Side chains at the interface of a nanobody and an AMP-binding enzyme domain

The target was an AMP-binding enzyme C-terminal domain-containing protein from Pseudomonadota, possibly a single domain of the full protein. Its site spanned helices, strands and loops, mixing charged side chains with accessible backbone and small nonpolar patches.

Target sequence: MIISGGYNVYPKEVEDILNELNQIDETAVFGIPDNDLGERVAAAIVMVKNEQFNQVEIETFVNNKLARYKQPRRYVVLDSLPRNTMGKVQKNELRSKFSRP

Starting nanobody sequence: QVQLQESGGGLVEAGGSLRLSCLGSGLTFSLSRMGWFRQAPGKEREFVASIRWKSGVTNYADSVKGRFTISRDNAKNTVYLQMSSLKPEDTAVYYCAGMGTSGDTVWGQGTQVTVSS

All structures and binding effects described here were predicted by computation, not measured.

In the starting model, the binder's CDR1 and CDR2 loops faced the target's acidic Asp25 and Glu26, CDR3 reached target Lys12, Glu15 and Lys91, and the framework rested against target Met86. Each step mutated the running best, and its mutations were carried forward only if the prediction improved.

1. S102L was examined for binding to the target, and the predicted result was a large loss relative to the starting design. In CDR3, binder Ser102 had lain against target Lys12 and hydrogen-bonded to Glu15 and Lys91. With leucine, no reliable binding arrangement emerged. A bulkier side chain with no hydroxyl probably suited this charged spot poorly.

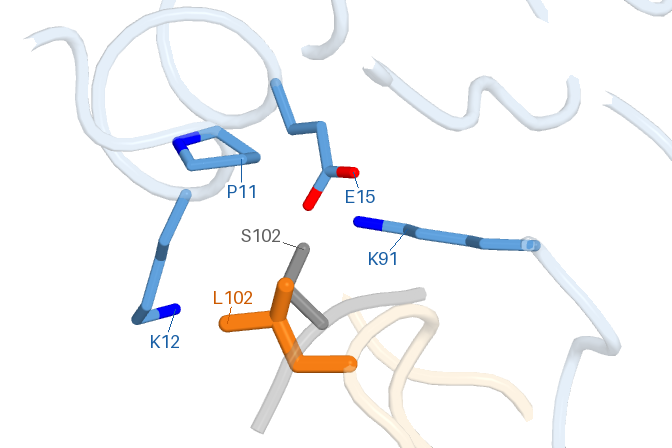
S102L is shown with the old side chain in gray, the new one in orange, and target Pro11, Lys12, Glu15 and Lys91 in blue. Throughout, dashed lines are the polar contacts of just the one model drawn; the discussion ignores those that don't recur across predictions.

2. For S102F, the prediction was a far looser binder than the running best. The nanobody could not be placed with confidence. Like leucine, phenylalanine could not replace the serine's hydrogen bonds to target Glu15 and Lys91, and its ring presumably needed still more room.

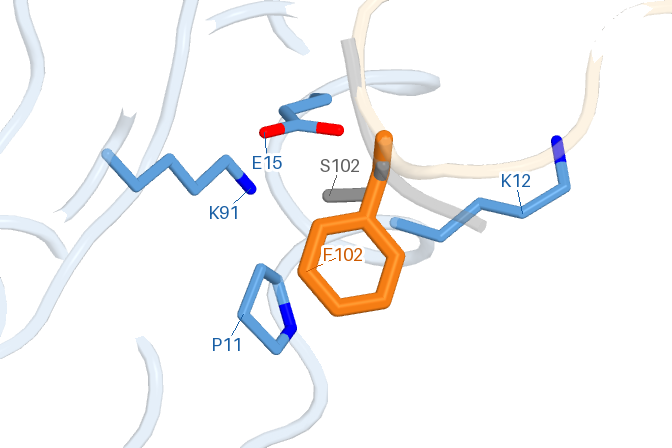
S102F is shown beside target Pro11, Lys12, Glu15 and Lys91.

3. Under M99T and S102T, both in CDR3, modelled affinity fell sharply. Binder Thr102 kept the serine's contacts, but Thr99 only grazed the target loop where Met99 had packed against Gly87. Binder Arg52 also lost its packing on target Glu26. Either the shorter reach at 99 or the added methyl at 102 could have been responsible.

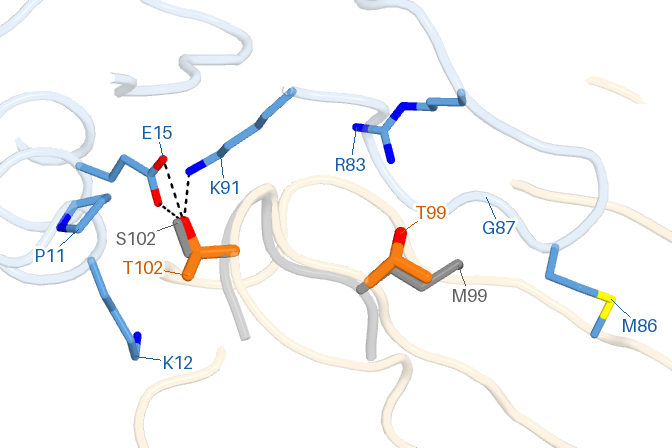
M99T and S102T are shown with target Lys12, Glu15, Arg83, Met86, Gly87 and Lys91.

4. When R33Q was examined, predicted binding was about level with the running best, and the mutation was not kept. In CDR1, binder Gln33 still lay against target Arg83 but gave up the arginine's salt bridge to Glu26. Relief of repulsion from Arg83, along with a new salt bridge between binder Asp104 and target Lys12, may have offset that loss.

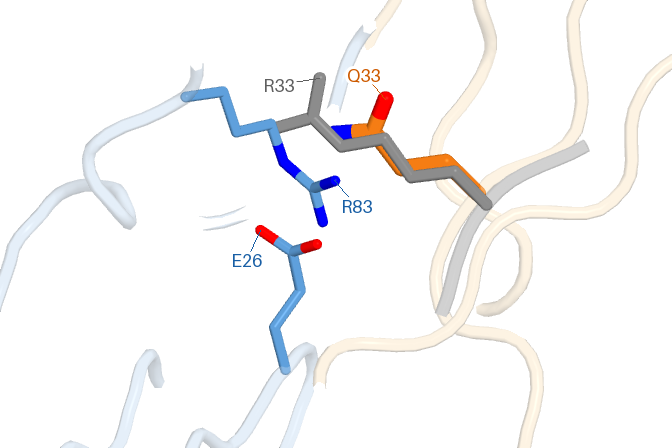
R33Q is shown next to target Glu26 and Arg83.

5. R33W with K54Y gave a binder expected to be much looser. Binder Arg33 had paired with target Glu26, while Lys54 in CDR2 had hydrogen-bonded to the backbone of target Asn19, Leu21 and Ile24. The variant had no dependable pose. Aromatic rings were probably poor substitutes for these flexible, charged side chains, though their effects could not be separated.

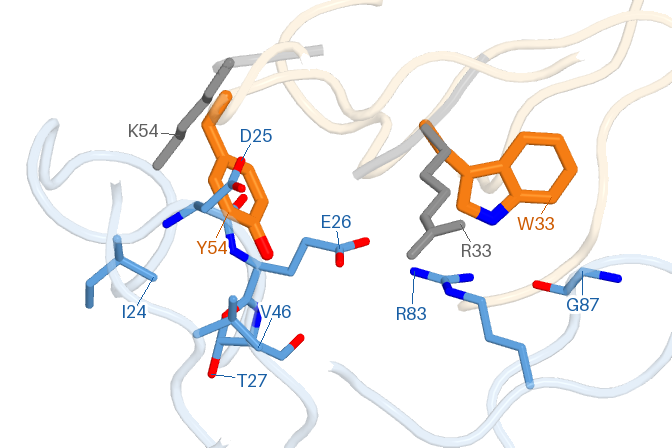
R33W and K54Y are laid onto the earlier design's pose, near target Ile24, Asp25, Glu26 and Arg83.

6. Under S102P, computed affinity dropped steeply. No convincing complex formed in the model. Proline removed the hydroxyl that had linked the binder to target Glu15 and Lys91, and its ring may also have distorted the CDR3 backbone.

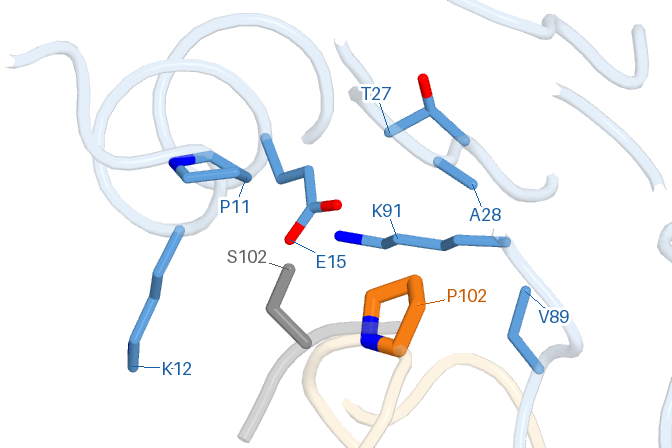
S102P is shown among target Lys12, Glu15, Ala28, Val89 and Lys91.

7. R52M and K54I were examined together, and the result was a large predicted loss of binding. In CDR2, binder Arg52 had formed salt bridges with target Asp25 and Glu26, and Lys54 had donated hydrogen bonds to the target backbone. Neither nonpolar replacement could do the same, which plausibly explained why the variant's placement was uncertain.

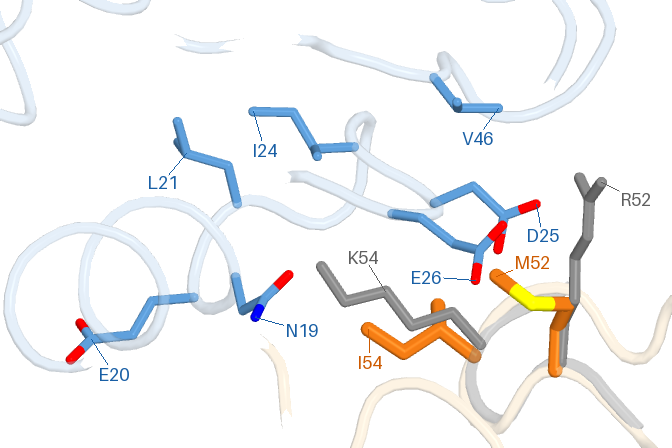
R52M and K54I are laid onto the earlier design's pose, beside target Asn19, Leu21, Ile24, Asp25 and Glu26.

8. With S55P and T101A, the binder was predicted to be far looser. Binder Ser55 in CDR2 had hydrogen-bonded to target Asp25 through both side chain and backbone. Binder Thr101 in CDR3 had bonded to target Glu15, Thr27 and Lys91 and packed against Ala28 and Val89. No trustworthy pose remained. Each mutation removed a hydroxyl, and proline also removed a backbone NH, so either might have contributed.

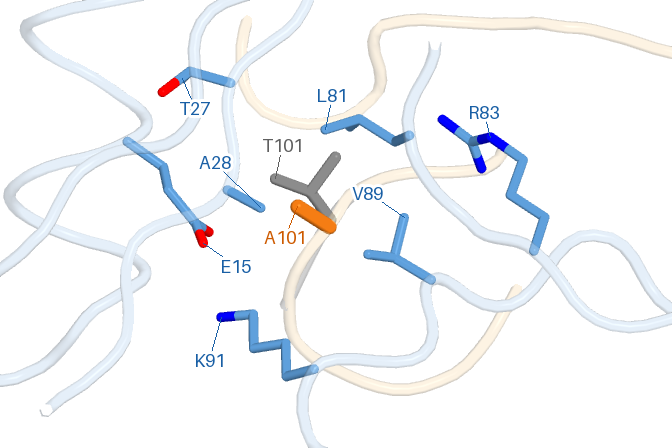
T101A is shown with target Glu15, Thr27, Ala28, Val89 and Lys91.

9. Under S32Q and T101A, modelled affinity rose, and this variant became the running best. In CDR1, binder Gln32 traded the serine's hydrogen bonds to target Glu26 and Arg83 for bonds to Asn19 and the Thr27 backbone. Binder Ala101 kept only its packing on target Ala28, while binder Lys54 gained packing on target Ile24. Glutamine's longer reach may have helped, although neither mutation was tried alone. Since T101A was tolerated here, S55P became the likelier cause of the loss in step 8.

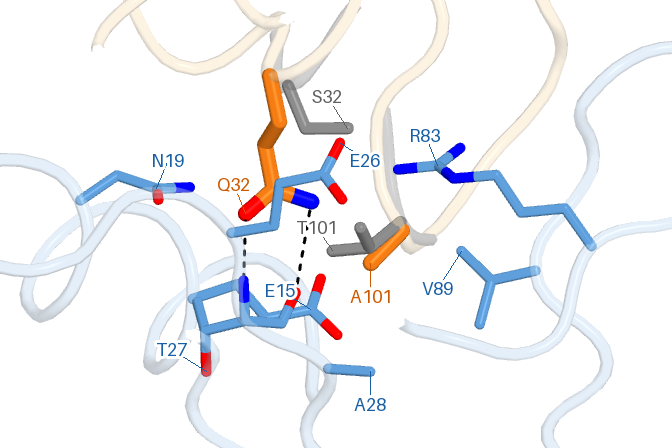
S32Q and T101A are shown with target Glu15, Asn19, Glu26, Thr27, Ala28 and Arg83.

10. G103N was examined next, and the result was a predicted gain in binding, so it joined the running best. Binder Gly103 in CDR3 had made no lasting contact, whereas asparagine hydrogen-bonded to target Lys88. The backbones of binder Gly100 and Ala101 gained bonds to target Arg83 and Lys91, respectively, and the alanine now met target Val89. Binder Gln32 lost its bond to target Asn19. Replacing a flexible glycine may have settled the whole loop against the target.

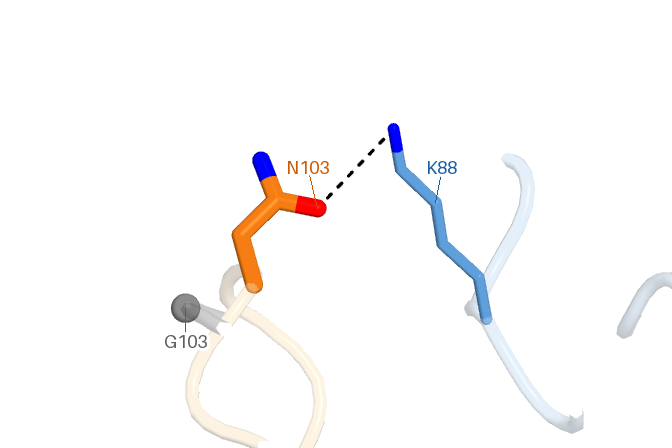
G103N is shown beside target Lys88.

11. For S102D, the prediction was a much looser binder than the running best. Binder Asp102 formed a salt bridge with target Lys91 but brought a negative charge close to Glu15, formerly the serine's hydrogen-bond partner. Neighbouring binder residues Ala101 and Asp104 also lost contacts. A neutral hydroxyl could apparently serve both opposite charges, whereas a carboxylate suited only the lysine.

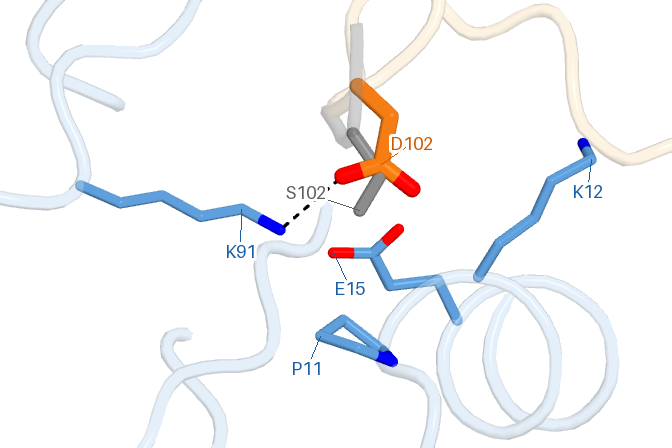
S102D is shown among target Pro11, Lys12, Glu15 and Lys91.

12. Under S102I and D104I, computed affinity moved far downward. Binder Ser102 had bonded to target Glu15 and Lys91, and binder Asp104 had paired with target Lys12 despite lying near Glu15. The model could not settle on a pose for the isoleucines. The loss fitted earlier results at 102, leaving the effect of D104I unknown.

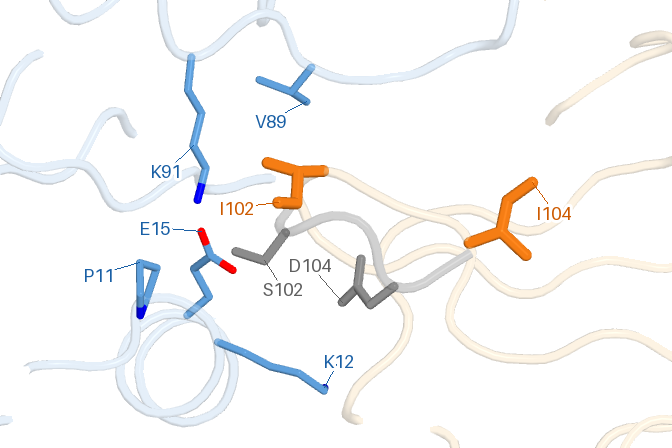
S102I and D104I are shown with target Lys12, Glu15, Val89 and Lys91.

13. Examining Q32R gave a large predicted loss of binding. Binder Gln32 had packed against target Asn19 and Glu26 and bonded to the Thr27 backbone. Arginine gave up these contacts and sat near the like charge of target Lys12, while binder Gly100 lost its bond to target Arg83. The position seemed to suit a neutral amide better than a long cation.

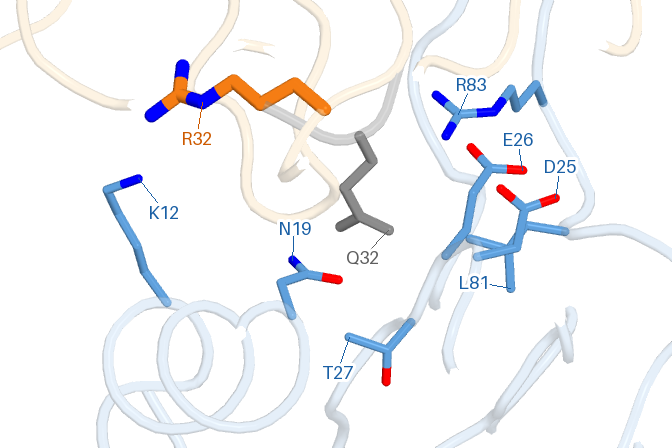
Q32R is shown with target Lys12, Asn19, Glu26, Thr27 and Arg83.

14. Q32R combined with K54N was expected to bind far more loosely than the running best. This time binder Arg32 met target Asn19 and the Ile24 backbone, but still missed Thr27. Binder Asn54 bonded to the backbone of target Asn22 and Ile24, losing the lysine's bonds to Asn19 and Leu21. Binder Gly100, Asn103 and Asp104 shed contacts too. Because Q32R alone had been so costly, the share due to K54N was unclear.

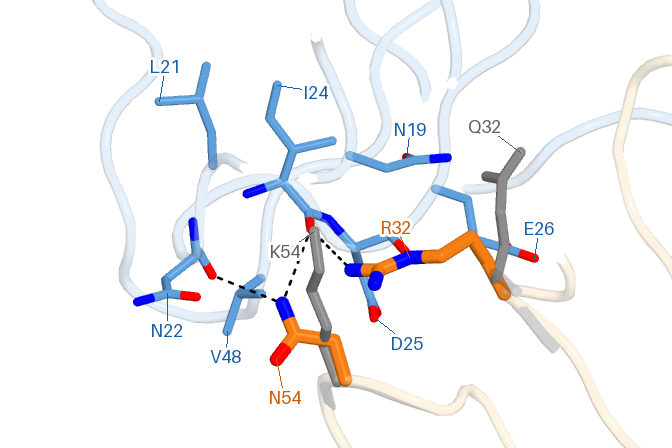
Q32R and K54N are shown near target Asn19, Leu21, Asn22, Ile24 and Glu26.

15. Under F29W and S55L, predicted affinity fell a long way. Binder residue 29 in CDR1 only brushed target Asn19 with either ring. Binder Leu55 lay against target Asp25 and Val48 but lost the serine's hydrogen bonds to Asp25, and binder Gln32 and Arg52 also gave up contacts. Nonpolar packing probably failed to replace polar bonding at 55, though a cost from tryptophan could not be excluded.

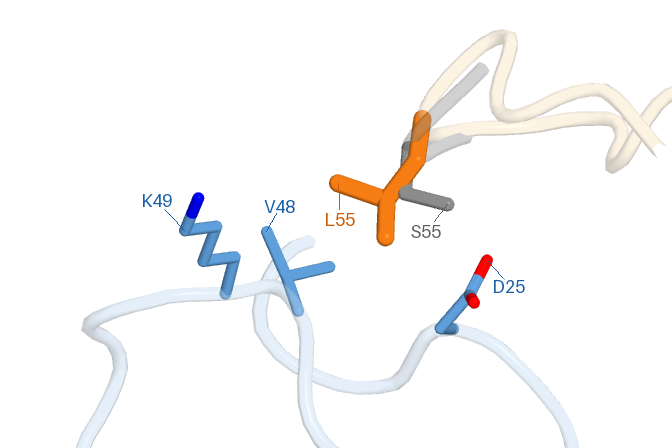
S55L is shown beside target Asp25, Val48 and Lys49.

16. S30L and L31P were examined together, and the result was a predicted gain in binding, so both CDR1 mutations were carried forward. Binder Ser30 had by now only skimmed the target, whereas the Leu30 backbone hydrogen-bonded to target Asn19. Binder Pro31 lightly touched that asparagine, where Leu31 had made no steady contact, and binder Lys54 gained a bond to its side chain. With little contact from either new side chain, the pair may have worked by reshaping or stiffening the loop.

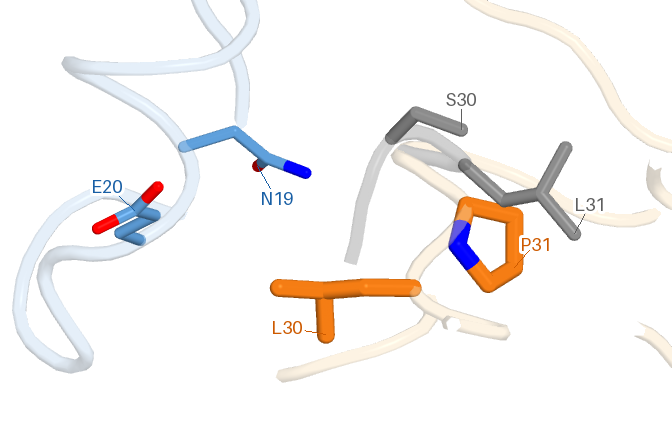
S30L and L31P are shown near target Asn19 and Glu20, with the old binder laid onto the new pose.

17. With P31T and R52S, the binder was predicted to be looser. Binder residue 31 remained marginal to the interface. Binder Ser52 hydrogen-bonded to target Asp25 but lacked the arginine's salt bridges to Asp25 and Glu26 and its bond to the Asp79 backbone. Binder Leu30 and Lys54 each lost a bond to target Asn19, although the lysine gained packing nearby. Lost charge pairing and a freer CDR1 could both have mattered.

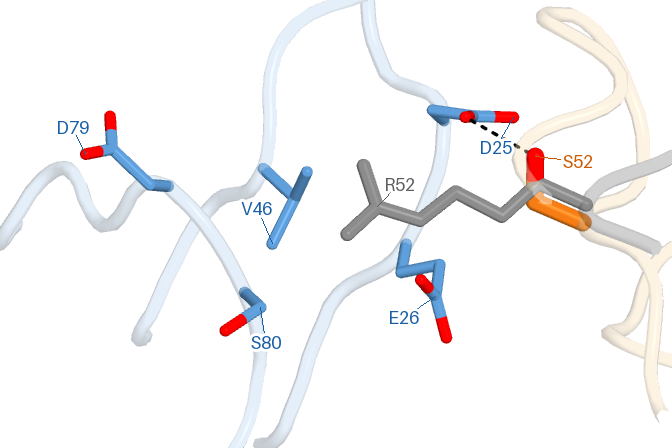
R52S is shown with target Asp25, Glu26, Val46, Asp79 and Ser80.

18. Under L30F and P31N, modelled affinity moved downward. Neither new binder residue kept steady contact with the target. The backbone bond from position 30 to target Asn19 disappeared, as did the bond from binder Lys54 to that asparagine's side chain. This undid the contacts gained in step 16, supporting the inference that CDR1 shape mattered.

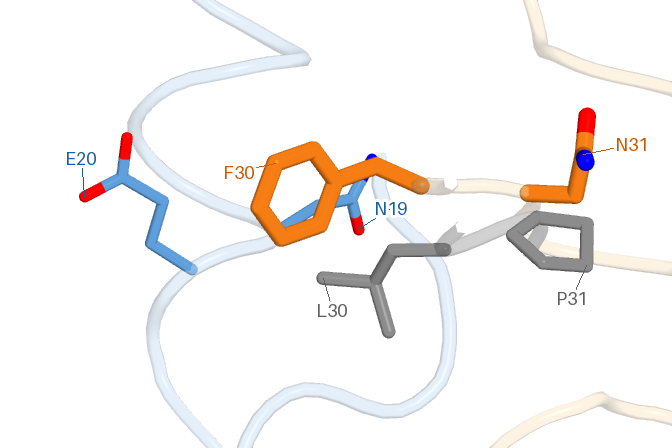
L30F and P31N are shown beside target Asn19 and Glu20.

19. K54T was examined for binding, and the result was a large predicted loss relative to the running best. Binder Lys54 had bonded to the backbone of target Asn19, Leu21 and Ile24 and to the Asn19 side chain, while packing against Asn22 and Ile24. With threonine, no reliable complex was found. Its short, neutral side chain probably could not replace an ammonium group extended toward a cluster of carbonyl oxygens.

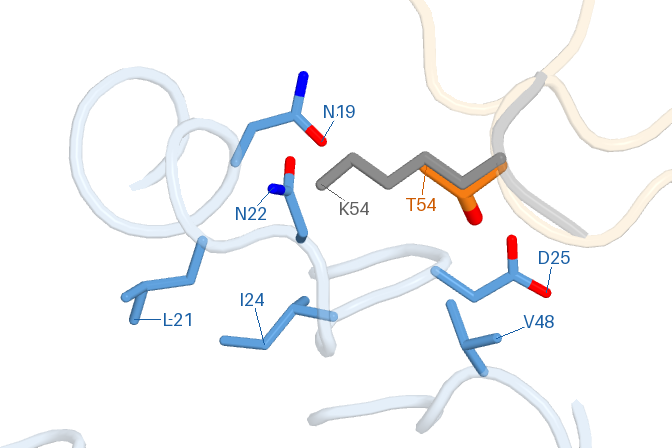
K54T is laid onto the earlier design's pose, near target Asn19, Leu21, Asn22 and Ile24.

The best design overall came from step 16 and carried S30L, L31P, S32Q, T101A and G103N. It was predicted to bind far better than the start, and its interface was modelled with confidence.

Final nanobody sequence: QVQLQESGGGLVEAGGSLRLSCLGSGLTFLPQRMGWFRQAPGKEREFVASIRWKSGVTNYADSVKGRFTISRDNAKNTVYLQMSSLKPEDTAVYYCAGMGASNDTVWGQGTQVTVSS

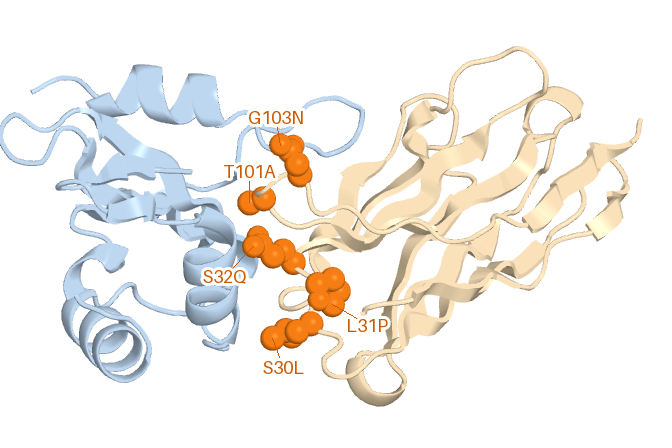
The whole final complex is shown with the target in pale blue, the binder in pale orange, and side chains that differ from the start as orange spheres.

Against this target, the predictions favored a largely polar interface. The clearest preferences, each isolated by single mutations, were for a small, neutral serine at binder position 102 between target Glu15 and Lys91, a long lysine at 54 reaching the target backbone from Asn19 to Ile24, and glutamine over arginine at 32, beside the target Thr27 backbone. Paired mutations also suggested keeping binder Arg52 and Ser55 against the target's acidic strand. Binder position 33 accepted either arginine or glutamine.

The predictions also favored residues that may have shaped the binder's loops: Leu30 with Pro31, and asparagine over glycine at 103, although its bond to target Lys88 was not among the final contacts. Nonpolar contact lay mainly where binder Phe37 and Trp107 met target Met86, binder Met99 met target Gly87, and binder Ala101 met target Ala28 and Val89. What the predictions disfavored was a bulky, acidic or proline residue at 102, a short side chain at 54, and combinations that exchanged the hydrogen bonds and salt bridges of CDR2 for hydrophobic bulk.